Nanobody substitutions at the surface of a C1q domain

The starting design is a 119-residue nanobody (VHH) that the predictions cannot place on its target with any confidence. That target is a C1q domain-containing protein from Eupercaria, and the sequence shown may be just one domain of it.

Target sequence: CLTDQASCGCCLMQQQMHRMKKFFNTSLSQLEEELTKTRNVLNNVRSRSAFSVALTSENSFKCFGPFRDDKLITYTHVFINLGNGYDARTGIFTAPRSGVYSLALTVYSDAGSPGNTLAACAGLQVNSRVVAGPSEKNMQDQEDSATIVLAYHLKAGDQVTVNLPIGCFLCDDNSHYNTFSGFLLY

Starting nanobody: QWQLVESGGGLVQAGGSLRLSCTASGFTFSAALLGWYRQTAGNEREWVAFINNDGNTAYADSVKGRFTISRDNAKNTVYLQMNSLKPEDTAVYYCATITREGGKFRMYWGQGTPVTVSS

A model of the two together, with the target as the first chain:
């Protein structure tokens, strides 16, 4: 095209093609940059961890426990399980990444009269080590609930469970009085 | 409206046996946790045995191997078979249940049946 001296239209066309090529390359680079940003945002969302579970989905009132040995509580009703760290079959939450987690455990019982021993009790464990438990040491309340909320540092792969001691029980239905939840704060 | 009636208590010699019964009226046991508590004079009630809807049982350490809890849902009755009784088993025995009423779960007790174990 540069050799056509009788017509400079070919040279101008080459310049316009070069400008279009530069424009497309710039536009492609911008799209690639935005795609990378979108992928990073998506990966951050997928790495988030949150679970919220309740003891049972059943309409009928039933009790988990009492058992002859300590037993891990299996919360079978799942409200959320972002990051799939909670396994409803085992009752184990496995932290998918390291960080500071907010963990909450609520047990509920109505003893009906002051002074009676409450048998609804549980212990929050990390890697089978007790870190906290809802403790109803005051047996004077007619309606007892115990809630623990704590921030706790977990390493990726740490297992958080709720232990039901010997002789304890949790009773519920689809009212979801007994809950276990947590999320990555960071 | 809801009533629990215990029976089968009494005086027995050490090493003897008693069978306690608790019958409910106004509700069915099939949906409730059932249990037995006991209370000695001047002390808080202590749990003795529980049985849940699935037939799982638990016993206090002081009675393991000697006491057996069972339920008969057709008769709406829970039983406590007490064998090899000791003087320290002397107490008033209460039938207890946890059920749901009015959007809340409630724990109910019977009036109690006294058990005395003589040495």
């Amino acid at each position: 095209c540069l050799t056509d001296q009788a017509s400079c239209g070919c040279c101008l066309m080459q310049q316009q093609m070069h400008r279009m090529k530069k424009f497309f390359n710039t536009s492609l680079s911008q799209l690639e940059e935005e795609l990378t940003k979108t992928r990073n945002v998506l990966n951050n969302v997928r790495s988030r961890s949150a679970f919220s579970v309740a003891l049972t989905s059943e309409n009928s009132f039933k009790c988990f426990g009492p058992f002859r040995d300590d037993k891990l509580i299996t919360y079978t009703h799942v409200f959320i399980n972002l990051g799939n760290g909670y396994d409803a079959r085992t009752g184990i939450f496995t932290a998918p990444r390291s960080g500071v987690y907010s963990l909450a455990l609520t047990v509920y019982s109505d003893a009906g009269s002051p002074g009676n021993t409450l048998a609804a009790c549980a212990g929050l464990q990390v890697n089978s080590r007790v870190v906290a438990g809802p403790s109803e040491k005051n047996m004077q309340d007619q309606e007892d609930s115990a809630t623990i909320v704590l921030a706790y540092h977990l390493k990726a792969g740490d297992q958080v469970t709720v232990n039901l001691p010997i002789g304890c029980f949790l009773c519920d239905d689809n009212s979801h009085y007994n809950t276990f939840s947590g999320f990555l704060l960071y | 409206q809801w009533q629990l009636v215990e029976s089968g208590g009494g005086l027995v010699q050490a090493g003897g046996s008693l069978r306690l019964s608790c019958t409910a009226s106004g509700f069915t046991f099939s949906a409730a946790l059932l249990g037995w508590y006991r209370q000695t004079a001047g002390n808080e009630r202590e749990w003795v045995a529980f049985i849940n809807n699935d037939g799982n049982t638990a016993y206090a350490d002081s009675v393991k191997g000697r006491f057996t809890i069972s339920r008969d849902n057709a008769k709406n009755t829970v039983y406590l078979q007490m064998n090899s009784l000791k003087p320290e088993d002397t107490a008033v025995y209460y039938c207890a249940t946890i059920t749901r009423e009015g959007g809340k779960f409630r724990m109910y007790w019977g009036q109690g049946t006294p058990v005395t174990v003589s040495s």

Every structure and outcome here is computed; none comes from a binding experiment. Residues are numbered sequentially along each chain, not by an antibody scheme. All substitutions are in the binder, and each step is built on and compared with the template, the best design so far.

1. L33→V in CDR1, with R100→Q, G103→E and F105→G in CDR3, ranks worse. The set shrinks hydrophobic side chains and makes CDR3 more negative, but neither design has a reliable pose, so contacts cannot explain the result.

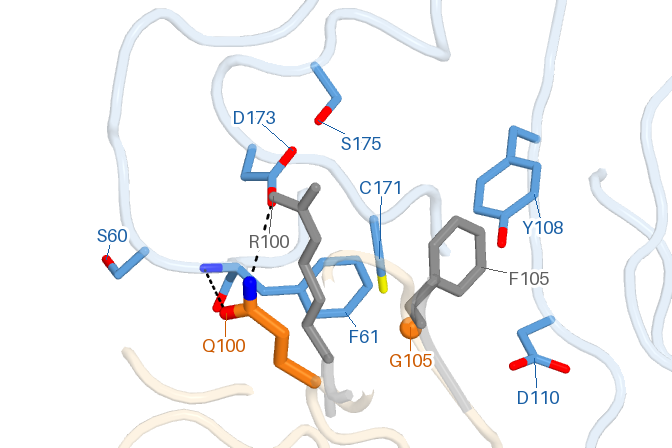
F105→G and R100→Q near target F61, Y108 and D173, with old side chains gray, new ones orange and target residues blue. Dashes in these pictures mark polar contacts in a single prediction; the text goes by what most predictions agree on, which may be fewer bonds.

2. F50→L, N52→I and N53→D in CDR2, together with R100→Q, are predicted to be harmful. An aromatic ring and a positive charge are lost, though with the placement still uncertain, no particular interaction can be blamed.

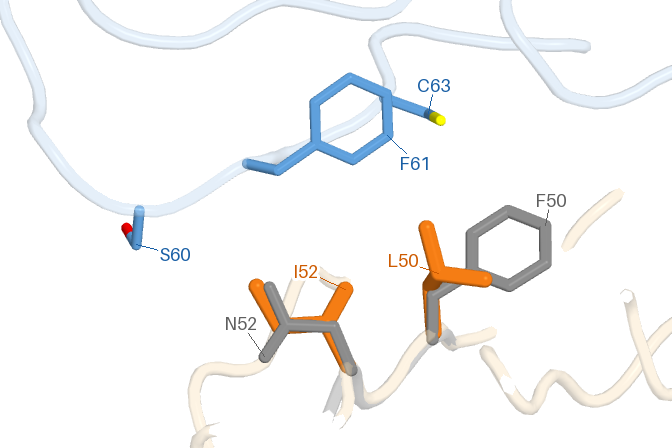
N52→I and F50→L near target S60, F61 and C63, with the old binder laid onto the new pose.

3. N56→L in CDR2 plus R100→G is computed to be unfavorable. Glycine removes a charged side chain and may loosen CDR3, but again there is no dependable interface to inspect.

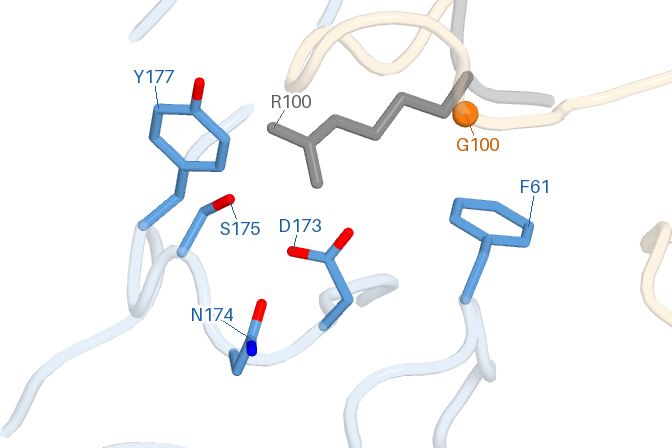
R100→G with target F61, D173, S175 and Y177.

4. F50→W and N53→Q in CDR2, with T99→I and F105→K in CDR3, rank about level with the template. A readable pose does emerge. W50 lies against target P66 and F169, while Q53 touches target K62 and hydrogen-bonds to the backbone of C63. K105 lies along target F61, Y108 and C171, hydrogen-bonding to the C171 backbone, and I99 makes no lasting contact. The starting design remains the template.

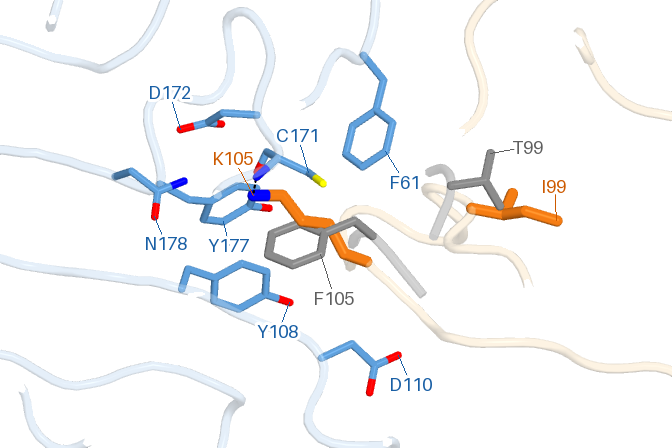
F105→K and T99→I with target F61, Y108, C171 and Y177.

5. T57→D in CDR2 ranks better and gives a new template. The added carboxylate forms a salt bridge with target R68, which neutral threonine cannot do. As this is the only substitution, the charge pair plausibly helps settle the binder in place. CDR2 now sits by the target loop running from G65 to R68, and CDR3 reaches target F61, Y108 and D173.

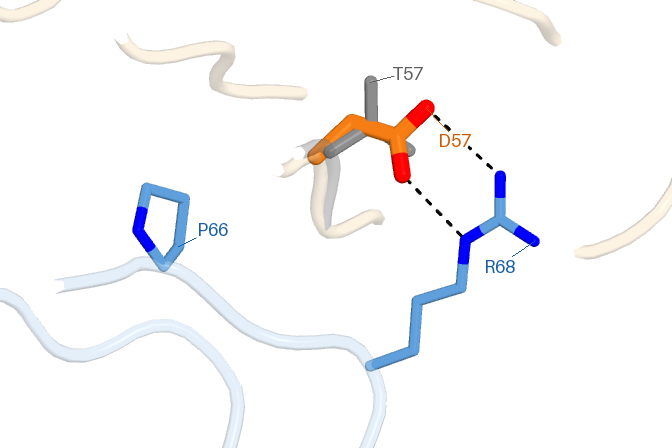
T57→D with target P66 and R68.

6. K104→R in CDR3 is predicted to be tolerated, with no real gain, and is not kept. Lysine rests against target E143, whereas arginine forms a salt bridge with target D110. Both partners are acidic, so the exchange may simply trade one modest interaction for another.

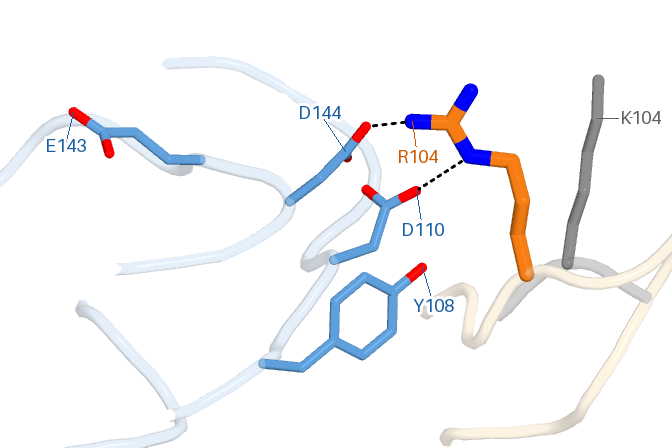
K104→R with target Y108, D110, E143 and D144.

7. A32→Q in CDR1 with R100→F ranks worse. In the template, the small A32 fits against target F61, K62 and C63. R100 lies against target F61, forms a salt bridge with D173 and hydrogen-bonds to S175. The variant has no reliable placement. Glutamine may be too large for its spot, and phenylalanine cannot replace arginine's polar interactions; either could be responsible.

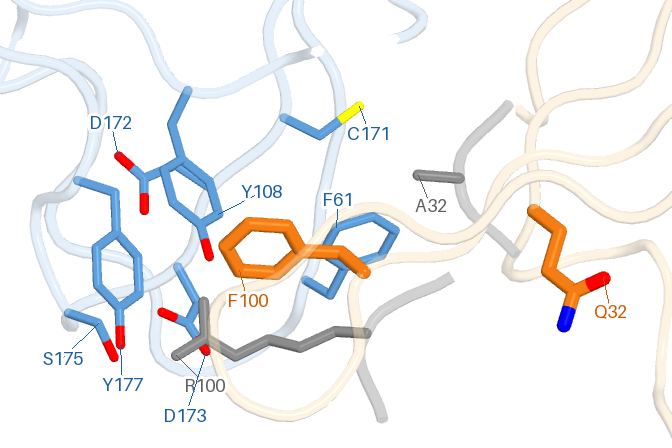
R100→F and A32→Q with target F61, D173 and S175.

8. K104→R combined with F105→M is predicted to be harmless but no better, so the template stands. This time R104 forms its salt bridge with target E143. The template's F105 contacts target F61, Y108, C171, D172 and Y177, and methionine keeps all but D172. A flexible nonpolar chain appears able to cover this largely aromatic patch.

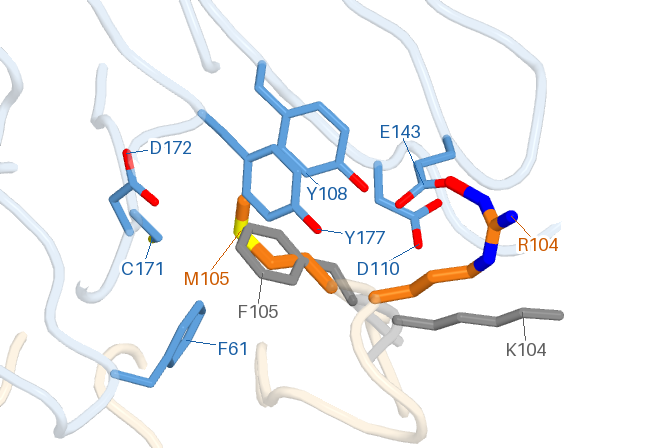
F105→M and K104→R with target F61, Y108, E143 and Y177.

9. N56→V with F105→P is predicted to be severely damaging. The template's N56 leans on target F67 and its F105 covers the aromatic patch, but the variant can no longer be placed with confidence. Proline has little reach and restricts the backbone, so it may distort CDR3, although valine could also contribute.

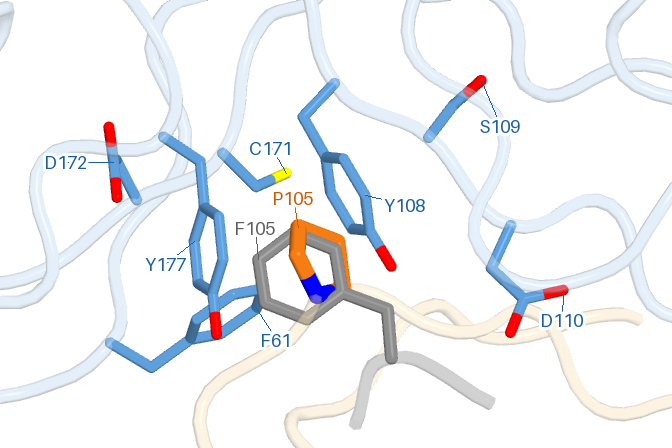
F105→P with target F61, Y108, C171 and Y177.

10. N52→G and N56→G, both in CDR2, are computed to be unfavorable. N52 hydrogen-bonds to the target backbone at C63 and G65, whereas G52 only grazes target G65 and P66. G56 likewise keeps only faint contact with target P66, F67 and R68. Elsewhere, binder D54 gains contact with target F67, and binder A32 loses target F61. The missing hydrogen bonds and a floppier loop are likely costs.

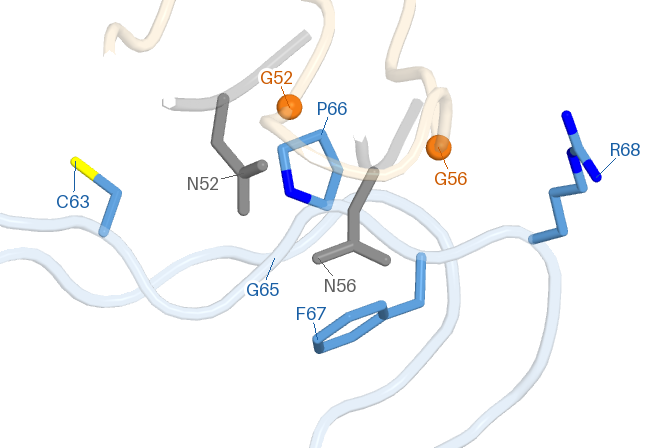
N52→G and N56→G with target C63, G65, P66, F67 and R68.

11. With D57→V, R100→W, G103→H and F105→Y, the design ranks far worse. Its pose becomes uncertain, and the side chains that formed salt bridges with target R68 and D173 are gone, which may explain much of the drop. Histidine also adds bulk where G103 merely brushed target Y177, and tyrosine adds a hydroxyl to the ring that met the aromatic patch.

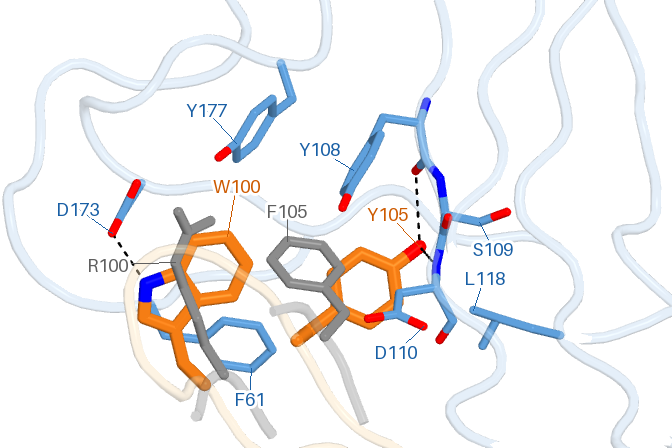
F105→Y and R100→W with target F61, Y108, D173 and Y177.

12. L33→S plus N52→V is predicted to be very harmful. In the template, L33 makes nonpolar contact with target P66 and F169, and N52 hydrogen-bonds to the target backbone. The variant finds no convincing pose. Each site seems to receive unsuitable chemistry: serine is small and polar, while valine's side chain cannot hydrogen-bond.

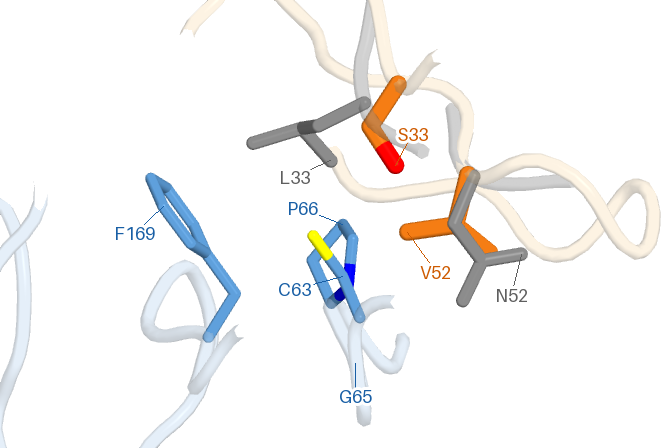
L33→S and N52→V near target C63, G65, P66 and F169, with the variant laid onto the earlier design's pose.

13. N52→D and D57→L in CDR2, with I98→L and R100→Y in CDR3, are computed to be strongly unfavorable. As in step 11, the partners of target R68 and D173 are removed together and the placement becomes unreliable, which suggests that these charge pairs matter. However, D52 also brings a negative charge to a position that met the target backbone, and L98 reshapes a side chain that touched target F61 and F169.

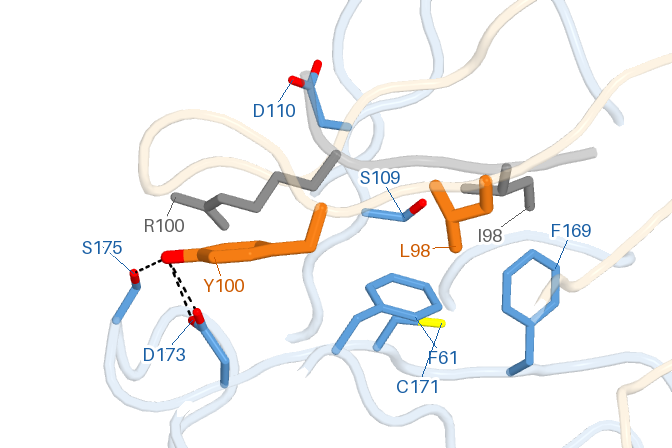
R100→Y and I98→L with target F61, F169, D173 and S175.

14. F105→M alone leaves the ranking essentially unchanged and is not carried forward. Methionine again contacts target F61, Y108, C171 and Y177 while giving up D172. Because the substitution is isolated here, it suggests that this patch does not require an aromatic ring from the binder.

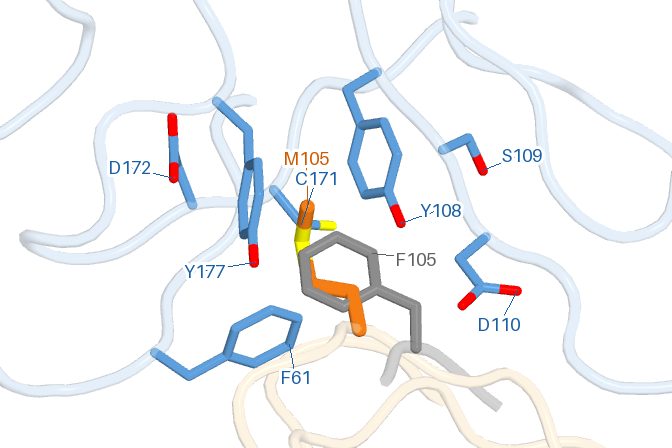
F105→M with target F61, Y108, C171, D172 and Y177.

15. I98→W, R100→K, K104→R and F105→I, all in CDR3, are predicted to be advantageous and enter the template. W98 keeps isoleucine's contact with target F169 but not F61. K100 preserves arginine's interactions with target F61, D173 and S175, and R104 adds a salt bridge with target E143. I105 covers target F61, Y108 and C171, letting go of D172 and Y177. In CDR2, binder F50 gains contact with target G167, and binder N52 with target P66. The overall fit may have improved, but no single substitution can take the credit.

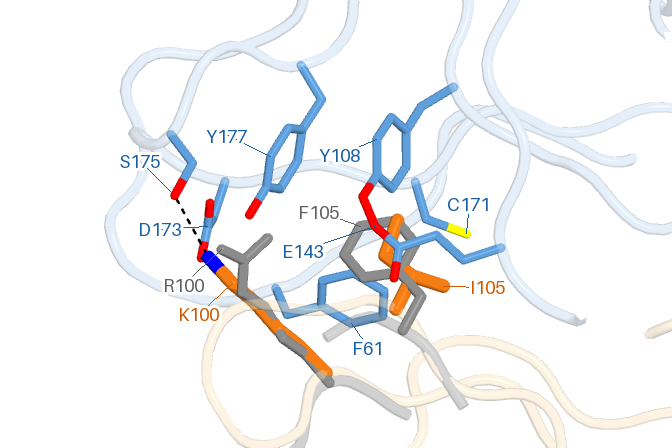
F105→I and R100→K with target F61, Y108, C171, D173 and S175.

16. L33→M in CDR1 with M107→S in CDR3 ranks better, and the variant becomes the template. L33 by now touches target C63 and F169; the longer methionine also reaches P66 and C171. Where M107 only skimmed target Q142, S107 hydrogen-bonds to target D110 through both backbone and side chain, and also to the backbone of target G112. Binder W98 gains a hydrogen bond to the backbone of target D110, while binder N52 loses its bond to target C63. Broader packing and the new polar network may both contribute.

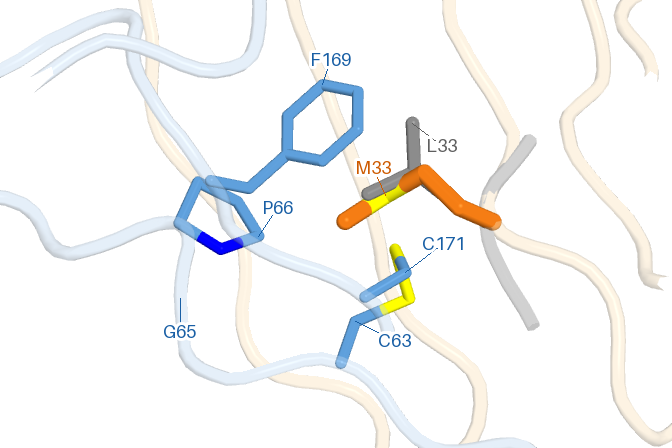
L33→M with target C63, P66, F169 and C171.

17. N56→D in CDR2 with G102→D in CDR3 is predicted to be tolerated without benefit, and the template stays. N56 at this stage only brushes target P66 and F67, and D56 brushes P66 alone. Binder position 102 has no persistent contact in either form. The added charges probably lie too far toward the edge of the interface to matter.

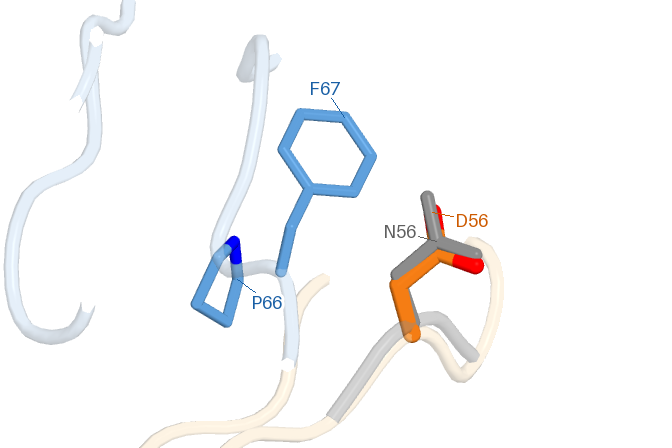
N56→D with target P66 and F67.

The best design overall is the one from step 16, carrying L33→M, T57→D, I98→W, R100→K, K104→R, F105→I and M107→S. It ranks far better than the start, and its interface is predicted with moderate confidence.

Final nanobody: QWQLVESGGGLVQAGGSLRLSCTASGFTFSAAMLGWYRQTAGNEREWVAFINNDGNDAYADSVKGRFTISRDNAKNTVYLQMNSLKPEDTAVYYCATWTKEGGRIRSYWGQGTPVTVSS

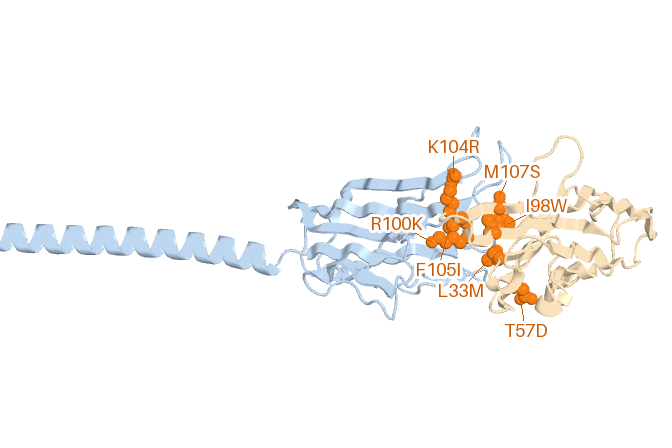
The whole final complex, with the target pale blue, the binder pale orange and side chains that differ from the start as orange spheres.

Against this target, the predictions favor nonpolar packing supported by matched charges. The clearest preference is an acidic side chain at binder position 57, facing target R68, the only gain traced to a single substitution. A lysine or arginine at binder position 100 pairs with target D173. Binder R104 pairs with target E143, though that substitution brings no gain alone.

For packing, the predictions favor hydrophobic side chains at binder positions 33, 50 and 98, gathered around target F169, with the first two also meeting P66. Binder position 105 faces target F61 and Y108, where phenylalanine, methionine and, in combination with other changes, isoleucine all serve. Short polar side chains suit the hydrogen-bonding sites: N52 at the backbone of target G65, and S107 at target D110 and G112. The binder's framework also takes part, although no step tests it: E44 pairs with target K137, W47 rests on target I166 and G167, and W109 meets target G112.

The predictions disfavor designs that remove the binder's charges at 57 and 100, replace N52, shrink the side chain at 33, or put glycine or proline at 105. Each of these warnings comes from steps with several substitutions, so the individual costs remain uncertain.